# Side-chain replacements in a minibinder against RusA

The target is the crossover junction endodeoxyribonuclease RusA.

Target sequence: MRPTVRLQLPYPPSVNSYWRANGHRRFISKEGVAFTKEVDLIVKQSGAKSFGENRVAISVMIHPRSKRKFDLDNTLKAILDALMKAGMYNDDSQIDYIEIARGEAVPKGAAVIHLYDFIGEEHGSTK

Starting binder: MRRIREFRIRDNFFELIIDDDPDIIDIALSIFGRFRPDRDVPRLRIRRDGPDLIIRVFFDRRR

This is the structural model for those sequences.
């Protein structure tokens, strides 16, 4: 049984919000590039092994920067994309179990991620 | 559009069972985005189980 991978990431940017749609070129924003590079470094420093083509379960706790409204859908997408680019899994279609919660606001924000093998069918577990 | 086969209410969560959908992440975002960020945010869980998606929305105890 593989151990759960736990990562603490910086608060993600709204990658989709920063996409340039001039019709000229399509680029990921500077903030998106920086976030992706930071996640890659965190993953490498953690020593976490790739899940390869295995089925994946992910738990995401988002600690926003403030109590004000924020756009969760772009935040989650940035996290999942960065984890894929860092090599934790090959495609987000490998995710068969997802749990998402918002935690307390903290200075600068954070995202706490748990990744583990998805074992498959549970016998009606409510956990 | 949507095909809810089962809906159940428990003490601290709602449960929906729908047909499997290729875009589990978009479904999660759609559901989670309906909750207000200025209140205790429920926990969302989605699991694929054969031909089904099992969705549970957990909510915190309210006063």
């Amino acid at each position: 049984m593989r151990p759960t991978v736990r990562l603490q990431l910086p608060y993600p940017p709204s990658v989709n919000s920063y996409w340039r749609a001039n019709g000229h070129r399509r680029f990921i924003s500077k903030e998106g590039v920086a976030f992706t590079k930071e996640v890659d470094l965190i993953v490498k420093q953690s020593g976490a092994k790739s899940f390869g083509e295995n089925r994946v379960a992910i738990s995401v706790m988002i600690h926003p920067r403030s109590k004000r409204k924020f756009d969760l859908d772009n935040t989650l997408k940035a996290i999942l994309d960065a984890l894929m680019k860092a090599g934790m899994y090959n495609d987000d279609s490998q995710i068969d179990y997802i749990e998402i919660a918002r935690g307390e606001a903290v200075p600068k924000g954070a995202a706490v991620i748990h990744l583990y093998d998805f074992i498959g069918e549970e016998h009606g577990s409510t956990k | 559009m949507r095909r809810i086969r089962e809906f159940r209410i428990r003490d601290n969560f709602f449960e929906l069972i729908i047909d499997d959908d290729p875009d589990i992440i978009d479904i999660a975002l759609s559901i989670f985005g309906r909750f207000r960020p200025d209140r205790d945010v429920p926990r969302l869980r989605i699991r694929r189980d054969g031909p089904d998606l099992i969705i549970r929305v957990f909510f915190d105890r309210r006063r």

Every structure and every effect on binding here is a computational prediction, not a measurement.

## Ala28→Val, Ile46→Val and Arg47→Asp

The predicted effect of these binder replacements is strongly negative, so the starting design remains the running best. Originally, helix residue Ala28 only grazes the target's Ile100. On the binder's third strand, Ile46 pairs backbones with the target's Ile98 and lies against it, while Arg47 rests on the target's Tyr97 and Phe118. The variant has no reliable placement. Shortening both strand side chains may cost packing, but no replacement can be singled out.

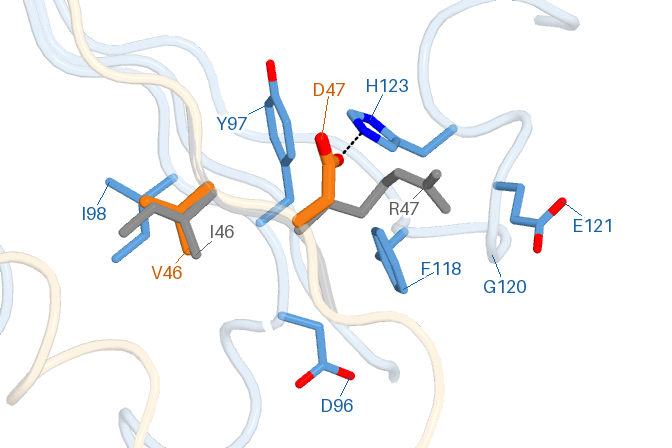
Arg47→Asp and Ile46→Val near the target's Tyr97, Ile98 and Phe118, with old side chains gray, new ones orange and target residues blue. Dashes in these pictures mark polar contacts in a single prediction; some don't hold up in repeat predictions, and the text doesn't count them.

## Pro37→Lys and Ile46→Tyr

This pair is predicted to be unfavorable for binding and is dropped. Loop residue Pro37 originally touches the target's Lys69, so lysine there could bring like charges together. Tyrosine may also be too bulky for Ile46's place against the target's Ile98. Both ideas are guesses, since the variant's position is uncertain.

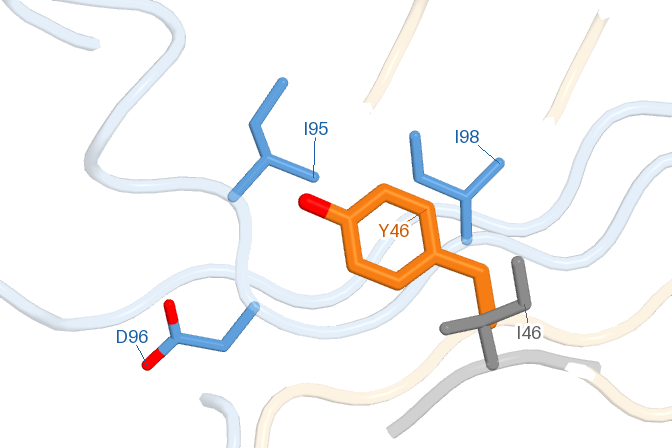
Ile46→Tyr beside the target's Ile95, Asp96 and Ile98.

## Pro22→Asn, Phe32→Met and Leu44→Phe

With these in place, predicted binding rises, and the variant becomes the running best. On the helix, Phe32 touches the target's Leu72, Ile100 and Ala101, whereas the more flexible methionine settles against Leu72, Asp73 and Leu76. On the strand, Phe44 keeps the backbone hydrogen bond to the target's Ile100 and adds side-chain contact with it. Loop position 22 has no lasting contact either way. The gain may come from a better shared fit over this hydrophobic patch.

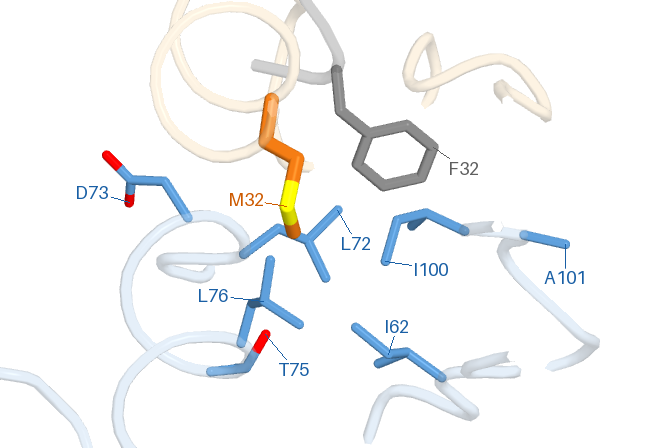
Phe32→Met among the target's Leu72, Asp73, Leu76 and Ile100.

## Val41→Ile and Pro42→Leu

The modelled effect on binding is positive, and both replacements carry forward. Ile41 touches the target's Leu72, as valine does. Pro42 only brushes the target's Ile100, but Leu42 forms a backbone hydrogen bond with the target's Arg102. Proline lacks an amide hydrogen and restricts the backbone, so removing it plausibly extends the strand pairing. The binder's Ile46 also gains contact with the target's Ile98, although Met32 loses the target's Leu72 and Leu76.

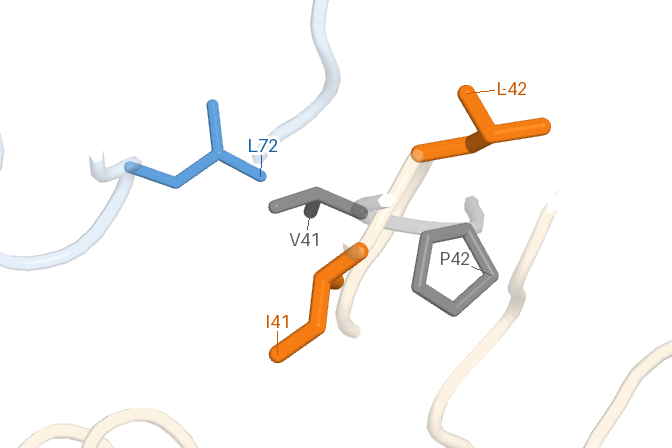
Pro42→Leu and Val41→Ile, shown with the target's Leu72.

## Asp23→Thr, Ile25→Lys and Arg36→Lys

This set is predicted to be neutral for binding and is not kept. Loop residue Asp23 sits near the like-charged target Asp92, while threonine contacts the target's Ser93. On the helix, Lys25 retains isoleucine's contacts with the target's Leu80 and Asp92 and adds salt bridges to Asp81 and Asp92, but it approaches the target's positive Lys77. Lys36 keeps arginine's bridge to the target's Asp71 and adds Asp73. The extra charge pairs bring no net gain, perhaps because exposed salt bridges compete with water.

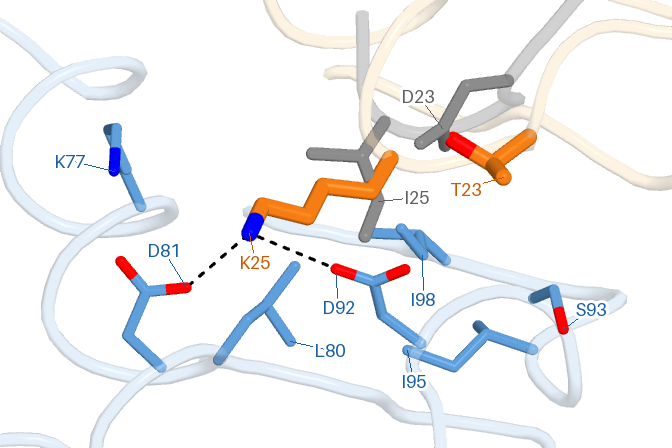
Ile25→Lys and Asp23→Thr near the target's Lys77, Leu80, Asp81, Asp92 and Ser93.

## Asn22→Glu, Asp38→Asn and Phe58→Asp

With this trio, computed binding rises, giving a new running best. None of these positions, in the loops and fourth strand, touches the target consistently before or after. Elsewhere, the binder's Asp60 gains a salt bridge to the target's Arg102, while its Arg45 loses contact with the target's Tyr97 and its bridge to Glu99. These mixed changes leave the improvement unexplained.

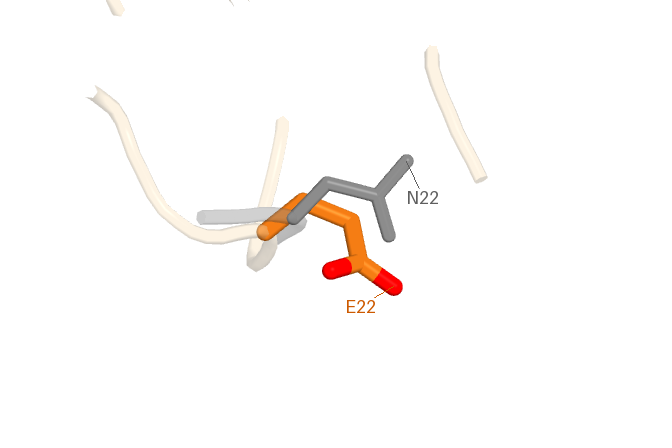
Asn22→Glu, with no target residue near enough to be drawn.

## Ile25→Met, Ile41→Tyr and Arg48→Tyr

The expected effect on binding is strongly negative, and the variant is discarded. In the running best, Ile25 lies against the target's Leu80 and Asp92, and Ile41 against Leu72. Strand residue Arg48 holds the target's Asp96 through both a backbone hydrogen bond and a salt bridge. Tyrosine cannot supply that charge and might crowd position 41, but no dependable complex emerges to check either idea.

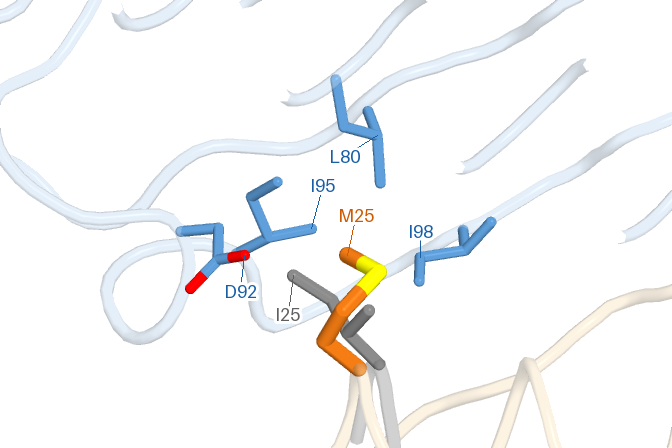
Ile25→Met beside the target's Leu80, Asp92, Ile95 and Ile98.

## Met32→Asn, Ile41→His and Arg43→Gln

These are predicted to be highly unfavorable for binding and are left behind. Met32 contacts the target's Asp73 and Ile100, Ile41 covers its Leu72, and strand residue Arg43 touches its Ala101 and bridges to Glu99. The variant cannot be placed with confidence. Making two hydrophobic side chains polar while removing a complementary charge offers several possible causes.

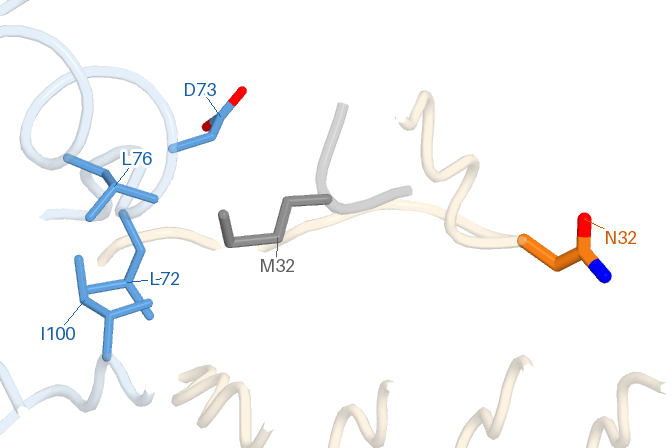
Met32→Asn, overlaid on the earlier design's pose, near the target's Leu72, Asp73, Leu76 and Ile100.

## Ile24→Leu, Ile25→Lys and Arg34→Glu

With these helix replacements, predicted binding rises, and the variant becomes the running best. Leu24 keeps isoleucine's contacts with the target's Asp96, Tyr97 and Ile98 but loses Ile95. Lys25 again lies along the target's Leu80 and bridges to Asp81 and Asp92, still close to Lys77. Position 34 makes no stable contact in either form. Lysine's hydrocarbon stem and charged tip suit this mixed surface, but it also appears in an earlier neutral variant, so it cannot take the credit alone.

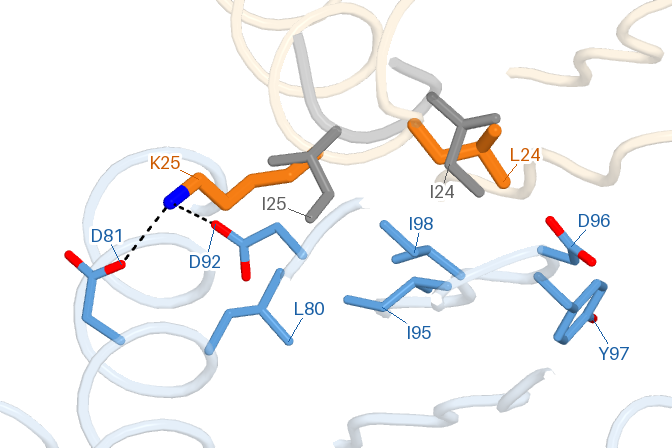
Ile25→Lys and Ile24→Leu near the target's Leu80, Asp81, Asp92, Tyr97 and Ile98.

## Arg10→Glu and Arg36→Lys

The computed effect on binding is neutral, so the running best stands. Position 10, on the first strand, does not engage the target before or after. Arg36 now bridges to the target's Asp71 and Asp73, and lysine preserves this while adding a hydrogen bond, involving backbone, with the target's Lys69. Either positive side chain seems to suit this acidic spot.

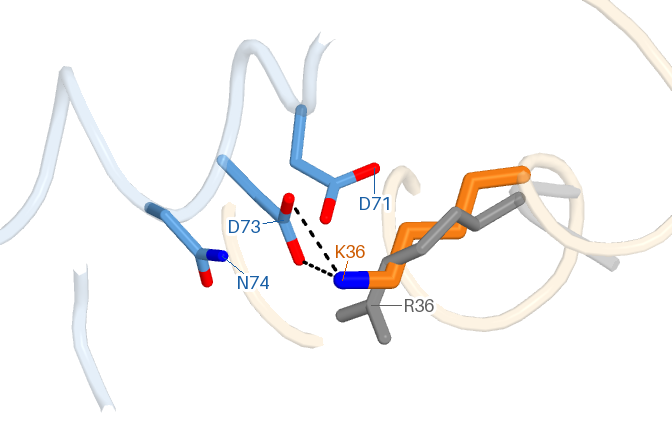
Arg36→Lys facing the target's Asp71, Asp73 and Asn74.

## Arg36→Lys and Arg56→Glu

This pair is predicted to be very unfavorable for binding and is dropped. Lys36 still touches the target's Asp71 and Asp73, but bridges only to Asp73. Position 56, on the fourth strand, has no persistent target contact either way. Since Lys36 is tolerated in earlier variants, suspicion falls on Arg56→Glu, possibly through the binder's own fold or charge balance.

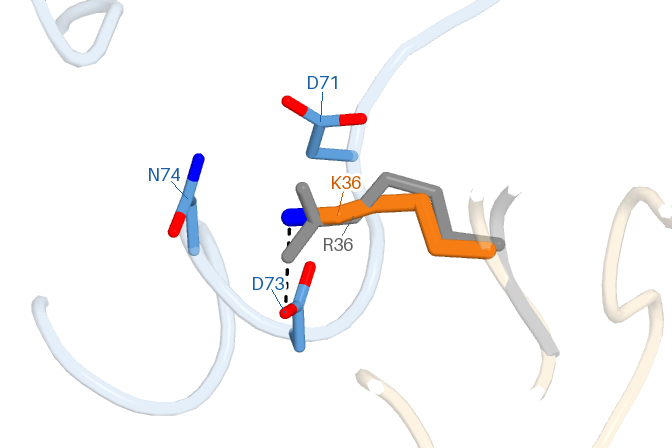
Arg36→Lys alongside the target's Asp71, Asp73 and Asn74.

## Met32→Asp and Asp40→Asn

With these in place, modelled binding falls sharply, and neither is kept. Asp32 hydrogen-bonds to the backbone of the target's Asp73 and touches Leu76, but it puts negative charge beside Asp73 and gives up methionine's contact with the target's Ile100. In the loop, Asn40 loses aspartate's salt bridge to the target's Lys69. The binder shifts, and its Lys25 loses the target's Leu80 and Asp81. Both replacements worsen the charge match, which probably contributes.

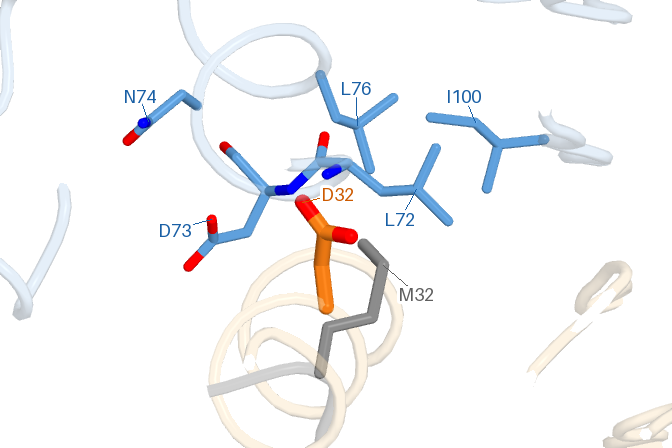
Met32→Asp among the target's Leu72, Asp73, Leu76 and Ile100.

## Asp23→Thr, Arg36→Lys and Phe59→Arg

The predicted effect on binding is strongly negative, leaving the running best unchanged. Thr23 keeps contact with the target's Ser93 and removes a like-charge approach to Asp91. Lys36 retains the target's Asp73 but trades Asp71 for a hydrogen bond to Asn74. Strand position 59 has no regular target contact, yet the binder's Asp40 and Asp60 lose their bridges to the target's Lys69 and Arg102. The other replacements appear together in a neutral variant, so Phe59→Arg may be disturbing the binder's structure.

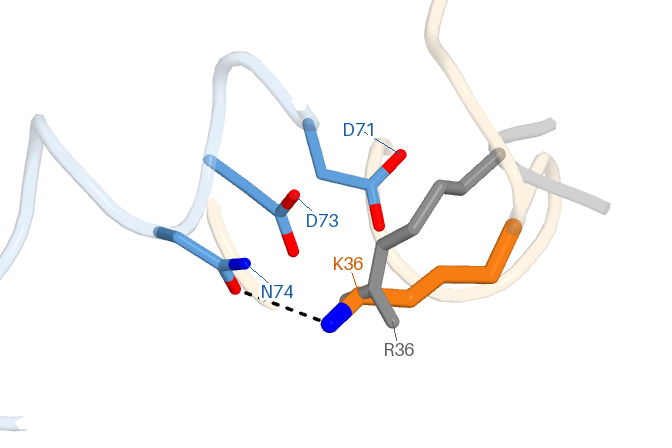
Arg36→Lys near the target's Asp71, Asp73 and Asn74.

## Ile31→Val, Asp40→Val and Arg56→Glu

This set is computed to be highly unfavorable for binding and is discarded. Val40 loses the salt bridge to the target's Lys69 and merely skims its Arg102, which also loses its bridge from the binder's Asp60. Helix position 31 and strand position 56 remain without stable target contacts. Removing Asp40's charge and introducing Glu56 each recur from an earlier large decline, so either could matter.

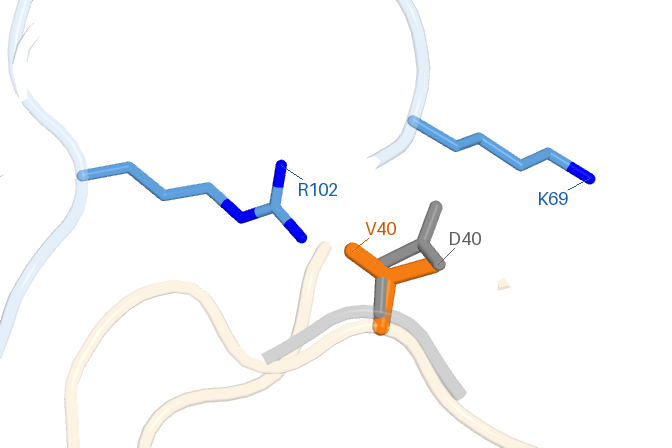
Asp40→Val with the target's Lys69 and Arg102.

## Phe35→Val and Arg36→Lys

With this pair, predicted binding stays level, and the running best is retained. Helix position 35 has no lasting target contact with either side chain, and Lys36 maintains the bridges to the target's Asp71 and Asp73. This supports the idea that the charge matters more than which residue supplies it.

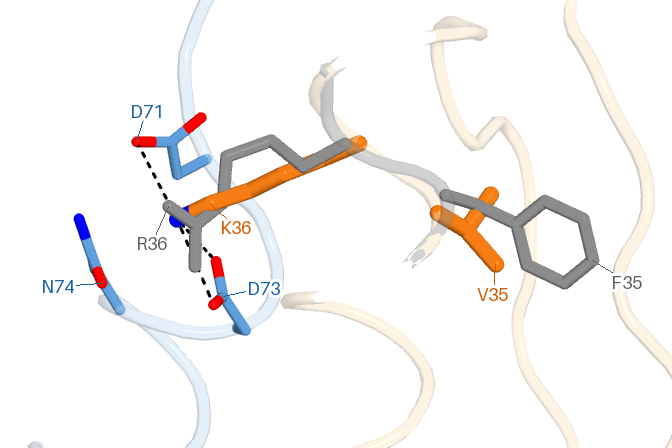
Arg36→Lys and Phe35→Val, shown with the target's Asp71, Asp73 and Asn74.

## Leu24→Tyr, Gly33→Asn and Arg45→Tyr

The modelled effect on binding is strongly negative, and the set is dropped. Leu24 fits against the target's Asp96, Tyr97 and Ile98, helix residue Gly33 just reaches its Asp73, and strand residue Arg45 rests on its Glu99. Added bulk could crowd the interface, particularly where glycine leaves little room, but the variant's binding mode is unresolved.

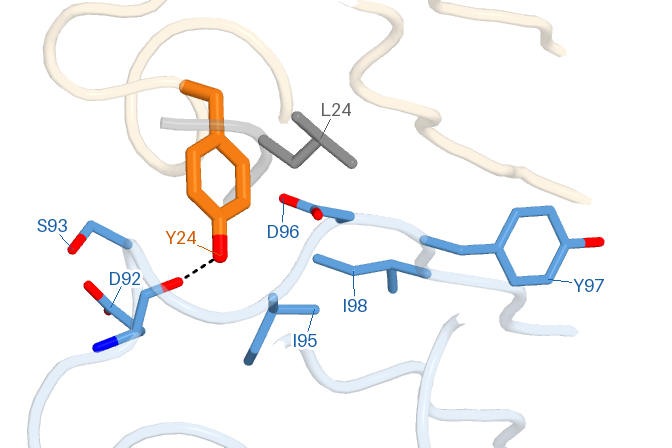
Leu24→Tyr beside the target's Ile95, Asp96, Tyr97 and Ile98.

## Ala28→Leu, Arg47→Ala and Asp60→Glu

These are predicted to be unfavorable for binding and are not kept. Where alanine hardly reaches the target's Leu76, Leu28 contacts both Leu76 and Ile98. Ala47 still touches the target's Tyr97, and loop residue Glu60 keeps the bridge to the target's Arg102 but loses the close packing. Meanwhile, the binder's Leu24, Lys25 and Ile41 lose the target's Ile98, Asp81 and Leu72, respectively. The new hydrophobic contacts may come at the expense of existing ones.

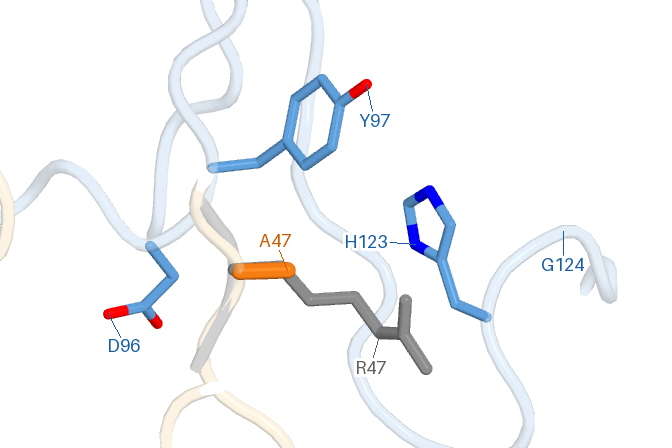
Arg47→Ala near the target's Asp96, Tyr97 and His123.

## The final design

The overall best is the variant that introduces Ile24→Leu, Ile25→Lys and Arg34→Glu. It also carries Glu22, Met32, Asn38, Ile41, Leu42, Phe44 and Asp58. Its predicted binding is far better than the starting design's, and its interface is modelled with confidence.

Final sequence: MRRIREFRIRDNFFELIIDDDEDLKDIALSIMGEFRPNRDILRFRIRRDGPDLIIRVDFDRRR

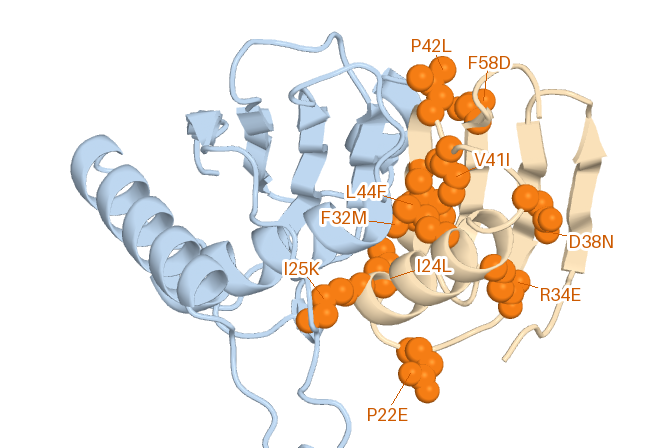
The whole final complex, with the target pale blue, the binder pale orange and side chains that differ from the start as orange spheres.

## What this target wants from a binder

The predictions favor a binder strand paired along the target's Asp96 to Arg102, with backbone hydrogen bonds from binder positions 42, 44, 46 and 48, and leucine rather than proline at 42. They also favor moderate-sized hydrophobic side chains: Leu24 and Ile46 against the target's Ile98, Met32 against its Ile100 and Ile41 against its Leu72, with Leu29 resting along its Asp73 and Lys77.

Around this core, the favored charges complement the target. Binder Lys25 meets Asp81 and Asp92, arginine or lysine at 36 meets Asp71 and Asp73, Arg43 meets Glu99, and Arg48 meets Asp96. Binder Asp40 and Asp60 face the target's Lys69 and Arg102, while Arg47 lies against its Tyr97.

The predictions disfavor variants with polar residues at binder position 32, tyrosine at the snug positions 24, 41 or 46, or no charge at 40, 43 or 48. They also suggest leaving the binder's Arg56 and Phe59 alone, although neither holds the target directly. Every variant combines replacements, so these single-position preferences remain inferences.